Biochemist: This site on an Rrf2 family transcriptional regulator, from an Acidimicrobiia bacterium, mixes greasy side chains with charged ones. How does a 74-residue minibinder cover the former without stranding the latter away from water?

The target is MKFSLQKKTGLAVDALRALNGVDGLTATAELAATIGTTQPFLPQIMSPLVKAGWVESKRGPSGGYRLVADPDAISALDLIEAVEGPTDTGTCVLKGGPCGGETHCSMHVPWRAARTALLDELAAIPVLTVTSPI

The starting binder is GPSALFRKFAKPMKAFVRSMKKYAKSDELQEELSSILKMLDEMEESESSDIMEAIELFDELEDAYKKLAKEMEQ

Modelled complex:
Amino acid sequence: MKFSLQKKTGLAVDALRALNGVDGLTATAELAATIGTTQPFLPQIMSPLVKAGWVESKRGPSGGYRLVADPDAISALDLIEAVEGPTDTGTCVLKGGPCGGETHCSMHVPWRAARTALLDELAAIPVLTVTSPI
Amino acid sequence: GPSALFRKFAKPMKAFVRSMKKYAKSDELQEELSSILKMLDEMEESESSDIMEAIELFDELEDAYKKLAKEMEQ
Repeated sequence: MKFSLQKKTGLAVDALRALNGVDGLTATAELAATIGTTQPFLPQIMSPLVKAGWVESKRGPSGGYRLVADPDAISALDLIEAVEGPTDTGTCVLKGGPCGGETHCSMHVPWRAARTALLDELAAIPVLTVTSPI
Repeated sequence: GPSALFRKFAKPMKAFVRSMKKYAKSDELQEELSSILKMLDEMEESESSDIMEAIELFDELEDAYKKLAKEMEQ
């Protein structure tokens, strides 16, 4: 499991923040400028948010994006998994397969406890309370 | 809140670091793990709310765990 957030994950949080509280669509050029990326790259950032049902997009010269989900209902973990993919695959870091086996029990338990604690807290935090940029 | 995150995060992470130190063979990895343990102590006592620091430290621990795996294969 890796939490070194890709640049697009931080930009996705910034996009949700920029759309929060805005009535109507935000034009693609305006949103890209606000979050510090390019118009051609913005769809890669927004696509997971649209797929998750959090953002609506419209094509064309009067198009753009708007937030349609309650941002308080989107956790930091939800955002990370939407952009990066699932964080819990059930695989052992040492073996690359399913966790278990006697030779790693003493290290597996504290590893699982640390990961579980982090994931539980990320699941409890509304995404827009994340204050640090990438 | 984020302060609660550091307290809940630091304890299991310190347990993980201590478990790794039991198996680490190289002085370099032992020093890395000791440095991480010190940072976790400082975060646990700090009222810092920066969740990104916690995430970065967890990634450092995962990298240290992979280094340990390579040492144990030798």

Structural biologist: It lays helices 1 and 3 against the site. Every structure and binding outcome here is computed, not measured. Each round mutates the incumbent, the best binder so far.

Biochemist: Do S19->D and I51->V weaken or strengthen the grip?

Structural biologist: Neither, by prediction, so the starting design stays. In helix 1, D19 only grazes target M107 and P110, as serine does. In helix 3, the shorter V51 loosens its hold on target L122, but binder I55 picks up that contact, perhaps compensating.

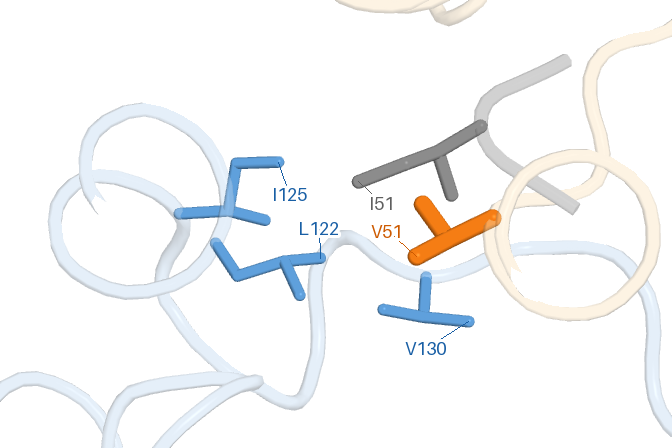
I51->V near target L122, I125 and V130, with the old side chain gray, the new one orange and target residues blue. The close-ups each come from a single predicted structure, whose polar contacts are dashed; the text goes by what most predictions agree on, which may be fewer bonds.

Biochemist: Does a variant with I51->A and K66->Y bind less or more avidly?

Structural biologist: About equally, in the model, and neither is kept. Binder I55 again covers target L122 as position 51 shrinks. Y66 packs against target V93, which lysine only brushes, and hydrogen-bonds to its backbone, without net benefit.

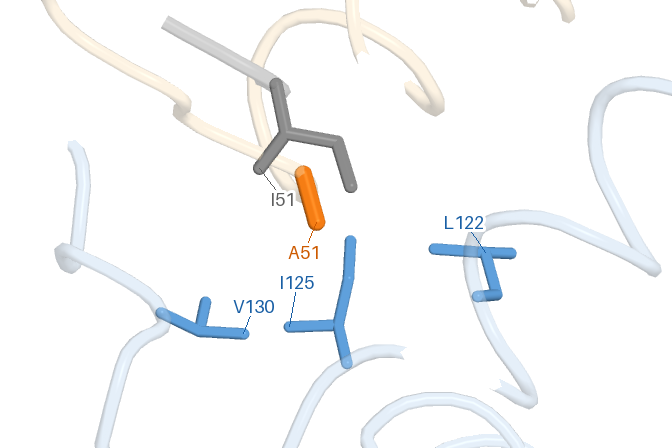
I51->A beside target L122, I125 and V130.

Biochemist: Could L5->K, P12->E and E53->R weaken the interaction?

Structural biologist: Unlikely; they are predicted to strengthen it, and all three carry forward. K5 gives up leucine's packing on target E121 and I125, which binder F6 takes over. E12 lies on target A113 and A114, where proline covers A114 and A117; R53 makes no lasting contact. Removing proline may steady helix 1, though no mutation is isolated.

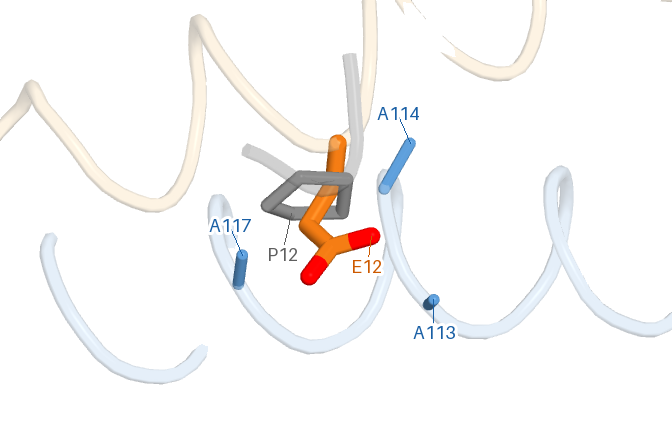
P12->E facing target A113, A114 and A117.

Biochemist: If the incumbent acquires F9->A and M52->V, which way does binding move?

Structural biologist: Upward, the prediction says, making this the incumbent. A9 retains phenylalanine's contacts with target A117 and L118, and binder M13 now reaches L118 too. V52 largely withdraws from target L5 and I134. Less bulk may let the helices settle, but the credit cannot be divided.

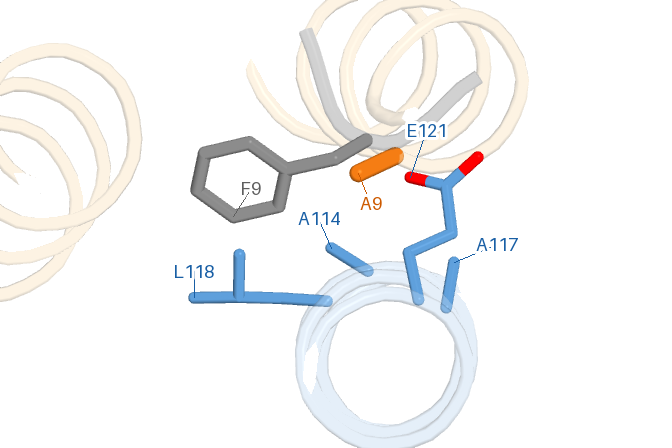
F9->A opposite target A114, A117, L118 and E121.

Biochemist: With A9->L, K21->M and E73->A, does the binder become less sticky?

Structural biologist: No, its predicted stickiness is similar, and the incumbent stands. L9 still covers target A117 and L118 but loses a backbone hydrogen bond to E121. Binder positions 21 and 73 stay off the interface. Extra bulk at 9 seems to buy nothing.

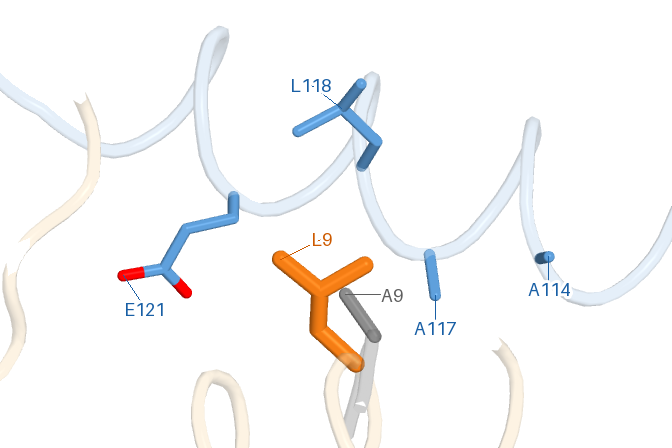
A9->L opposite target A114, A117, L118 and E121.

Biochemist: What do F6->E and Y65->E do to the grip?

Structural biologist: They weaken it sharply in the prediction and are discarded. No reliable bound arrangement emerges. In the incumbent, F6 covers target L118, E121, L122 and I125, while Y65 covers V93, M107 and W111. Carboxylates are costly to bury against such surfaces, so either could be responsible.

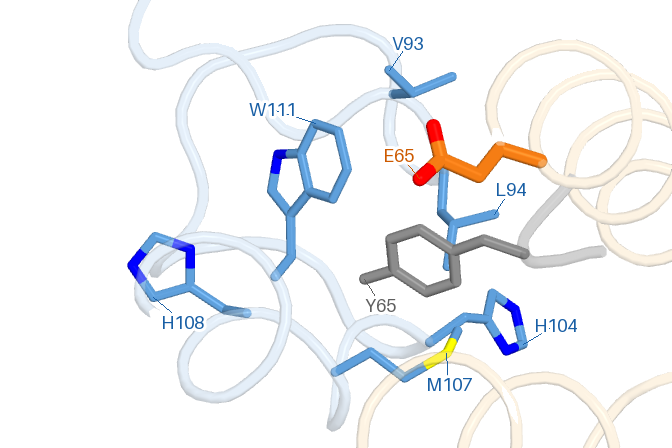
Y65->E among target V93, L94, M107 and W111.

Biochemist: Is binding more or less avid with F58->K and M72->H?

Structural biologist: Less avid, as modelled, so both are dropped. F58 nestles among target F3, W111, R115 and L118; lysine keeps only L118. H72 also loses methionine's contact with target H104. I suspect the ring matters more, since a thin, charged chain fills that hollow poorly.

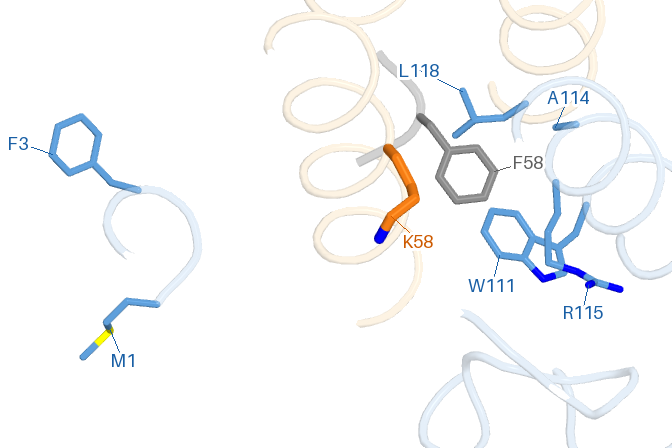
F58->K amid target F3, W111, R115 and L118.

Biochemist: Could K8->L, F16->K and F58->Q weaken the interaction?

Structural biologist: Yes, severely by prediction, and none is kept. The model cannot place this binder with confidence. Incumbent K8 has a backbone hydrogen bond with target E121, and F16 covers target M107, P110 and W111. Making both 16 and 58 polar plausibly removes hydrophobic support from both helices.

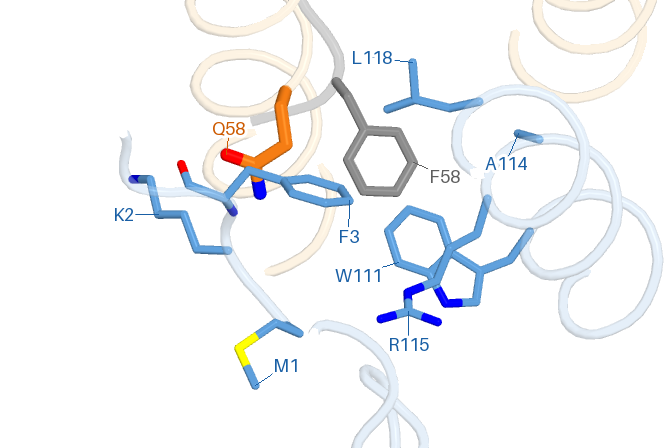
F58->Q, laid onto the earlier design's pose, near target F3, W111, R115 and L118.

Biochemist: Where would K5->E and M13->I take binding?

Structural biologist: Steeply downward, the model says, so the incumbent stays. The binder shifts, I13 touches target A114 in place of L118, and binder F6 loses target L118, L122 and I125. E5, like lysine, only skims target E121, but brings a like charge. Repulsion or isoleucine's branched shape could be the cause.

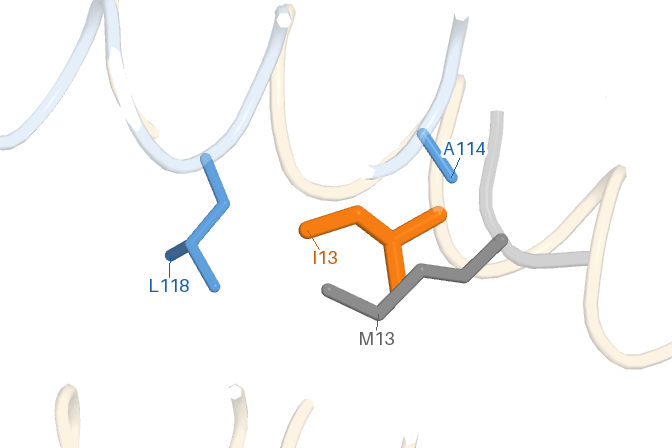
M13->I beside target A114 and L118.

Biochemist: Do A10->I and S19->T make it less sticky?

Structural biologist: No, it is predicted to be stickier, and becomes the incumbent. Threonine's extra methyl may help, as T19 packs on target P110 as well as M107. I10 makes no steady contact. Binder S3 and K5 now engage target E121, while binder F6 gives up its hydrophobic partners, so the gain has several possible sources.

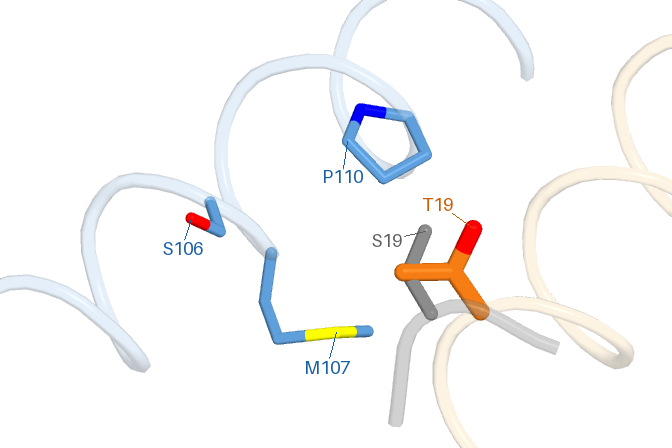
S19->T near target S106, M107 and P110.

Biochemist: Do D27->E and I55->M loosen or tighten the grip?

Structural biologist: The computed grip is essentially unchanged, and neither is adopted. E27, in helix 2, stays clear of the target, like aspartate. The longer M55 adds target L5 to isoleucine's partners, F3 and L122, without an evident payoff.

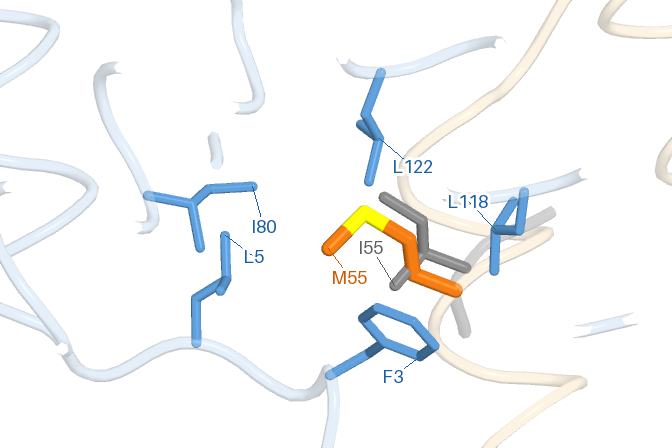
I55->M among target F3, L5, I80, L118 and L122.

Biochemist: How avidly does a variant with K5->L and F6->K bind?

Structural biologist: Less avidly than the incumbent, by prediction, so it is set aside. L5 keeps target D120 and E121 but loses A124, along with a positive charge beside those acids. K6 hardly reaches E121, against which phenylalanine packs. Moving the lysine one position along apparently does not replace that arrangement.

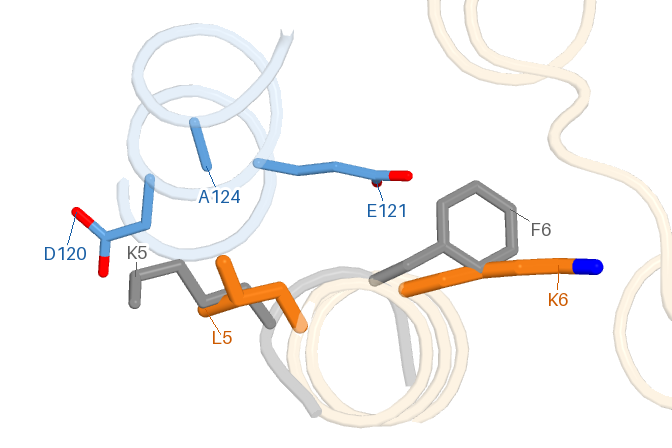
K5->L and F6->K facing target D120, E121 and A124.

Biochemist: Could F6->L and E62->L weaken the interaction?

Structural biologist: Yes, the model expects so, and both are dropped. L6 still packs on target E121. L62 still touches target W111 but cannot accept glutamate's hydrogen bond from it, and binder D63 loses its salt bridge to target K2. Those polar losses may contribute, as may the missing ring.

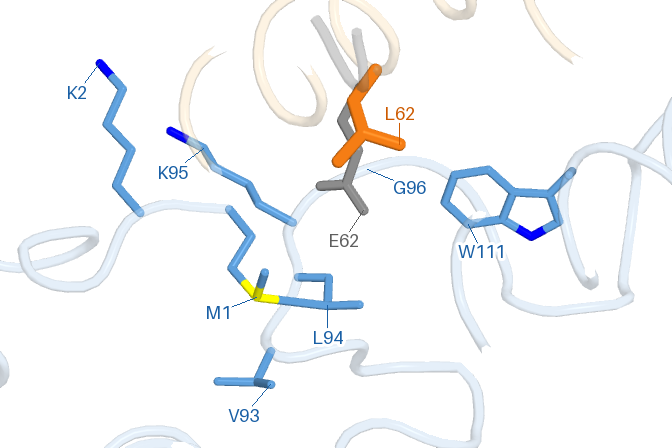
E62->L near target K2, V93, L94 and W111.

Biochemist: Suppose the incumbent takes F6->Y and E12->A. Which way does binding go?

Structural biologist: Probably nowhere; the prediction is flat and the incumbent stays. Y6 preserves aromatic packing on target E121 and adds a backbone hydrogen bond. A12 retains target A114 but loses A113 and A117, so glutamate there looks dispensable, unless the two mutations offset each other.

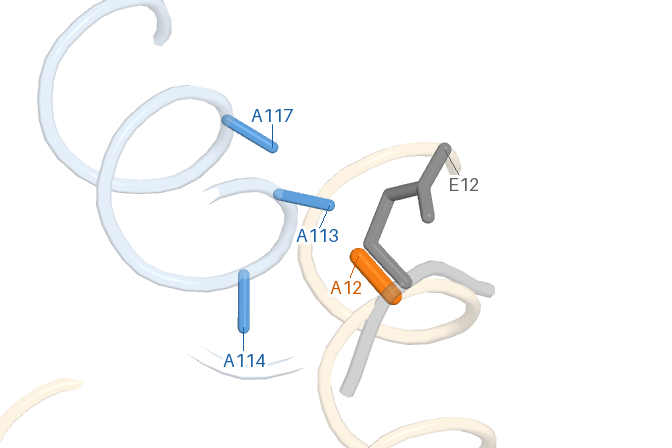
E12->A facing target A113, A114 and A117.

Biochemist: Is it less sticky with F6->D, K66->L and E73->D?

Structural biologist: Yes, less sticky in the model, and none carries forward. D6 replaces ring packing with a negative charge close to target E121, and binder S3 and K5 lose hold of that residue. This repulsion probably outweighs L66's firmer contact with target L94 and D73's new hydrogen bond to target H104.

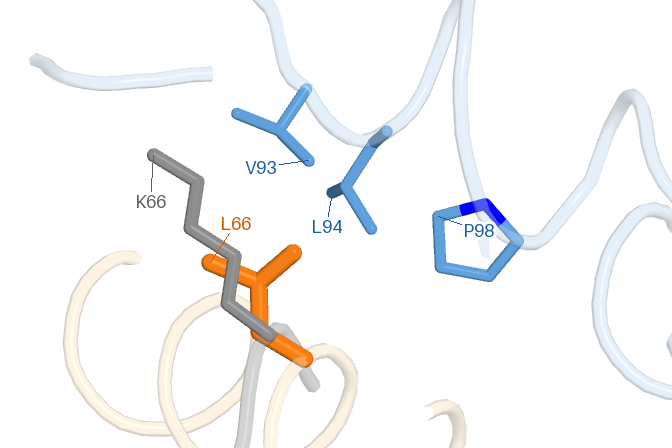
K66->L beside target V93, L94 and P98.

Biochemist: Do K5->I and F16->A strengthen or weaken the grip?

Structural biologist: They are predicted to weaken it, so the incumbent holds. I5, like leucine earlier, keeps target D120 and E121 but loses A124. A16 reaches only target P110, leaving M107 and W111. Lost charge and lost hydrophobic coverage are both plausible causes.

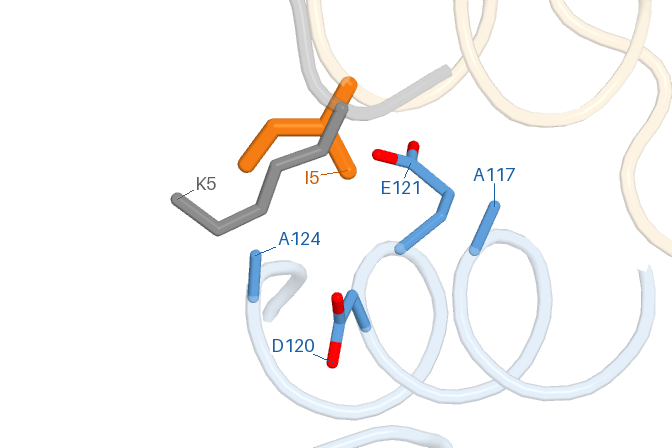
K5->I near target A117, D120, E121 and A124.

Biochemist: Is binding less or more avid with F16->L and M20->L?

Structural biologist: Equally avid, as computed, and neither is adopted. L16 keeps target P110 and W111 and trades M107 for A114; L20 touches M107, as methionine does. Position 16 seems to need hydrophobic bulk more than a ring. Binder E62 loses its hydrogen bond to target W111 here, so that bond may not be essential.

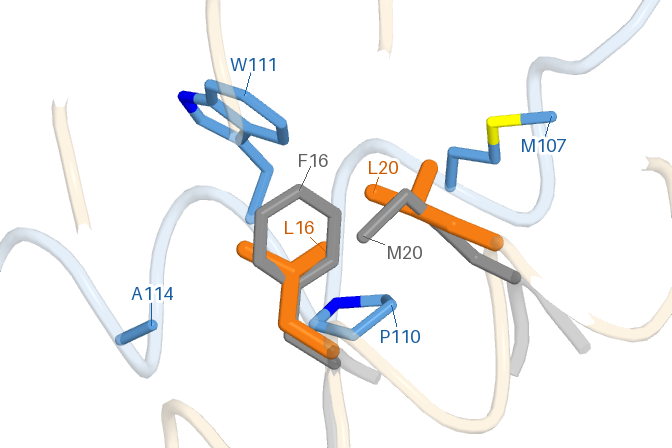
F16->L and M20->L against target M107, P110, W111 and A114.

Biochemist: Could M20->L together with I55->M weaken the interaction?

Structural biologist: Unlikely; predicted binding strengthens, and both are kept. L20 stays on target M107, which binder M72 now joins, and M55 again adds target L5 to F3 and L122. Each appeared in a neutral round with a different partner, and the contacts do not clearly explain why this pairing gains.

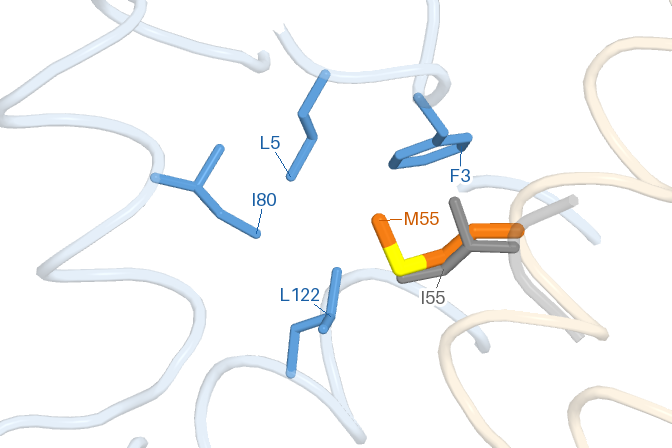
I55->M among target F3, L5, I80 and L122.

Biochemist: Which design is best overall?

Structural biologist: That one, with a confidently modelled interface and predicted binding far better than the start's. Its sequence is GPSAKFRKAIKEMKAFVRTLKKYAKSDELQEELSSILKMLDEMEESESSDIVRAMELFDELEDAYKKLAKEMEQ

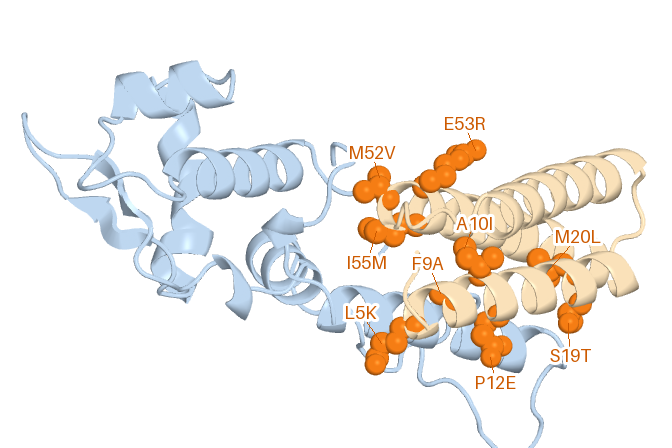
The whole final complex, with the target pale blue, the binder pale orange and side chains that differ from the start as orange spheres.

Biochemist: So what does this target want from a binder?

Structural biologist: The predictions favor hydrophobic coverage from two helices, though mutations come in groups, so each preference is an inference. On binder helix 3, keep F58 against target F3, W111 and L118, Y65 against V93, M107 and W111, and methionine at 55 for F3, L5 and L122. On binder helix 1, keep a large hydrophobe at 16, with T19 and L20, over target M107, P110 and W111. Alanine suffices at binder position 9, and M13 suits target L118.

At the edges, the predictions favor binder K5 and an aromatic at 6 beside target E121, with binder E62 and D63 as polar partners for target W111 and K2. Avoid acids at binder positions 5, 6 and 65, polar replacements at 16 or 58, and shrinking 16 to alanine.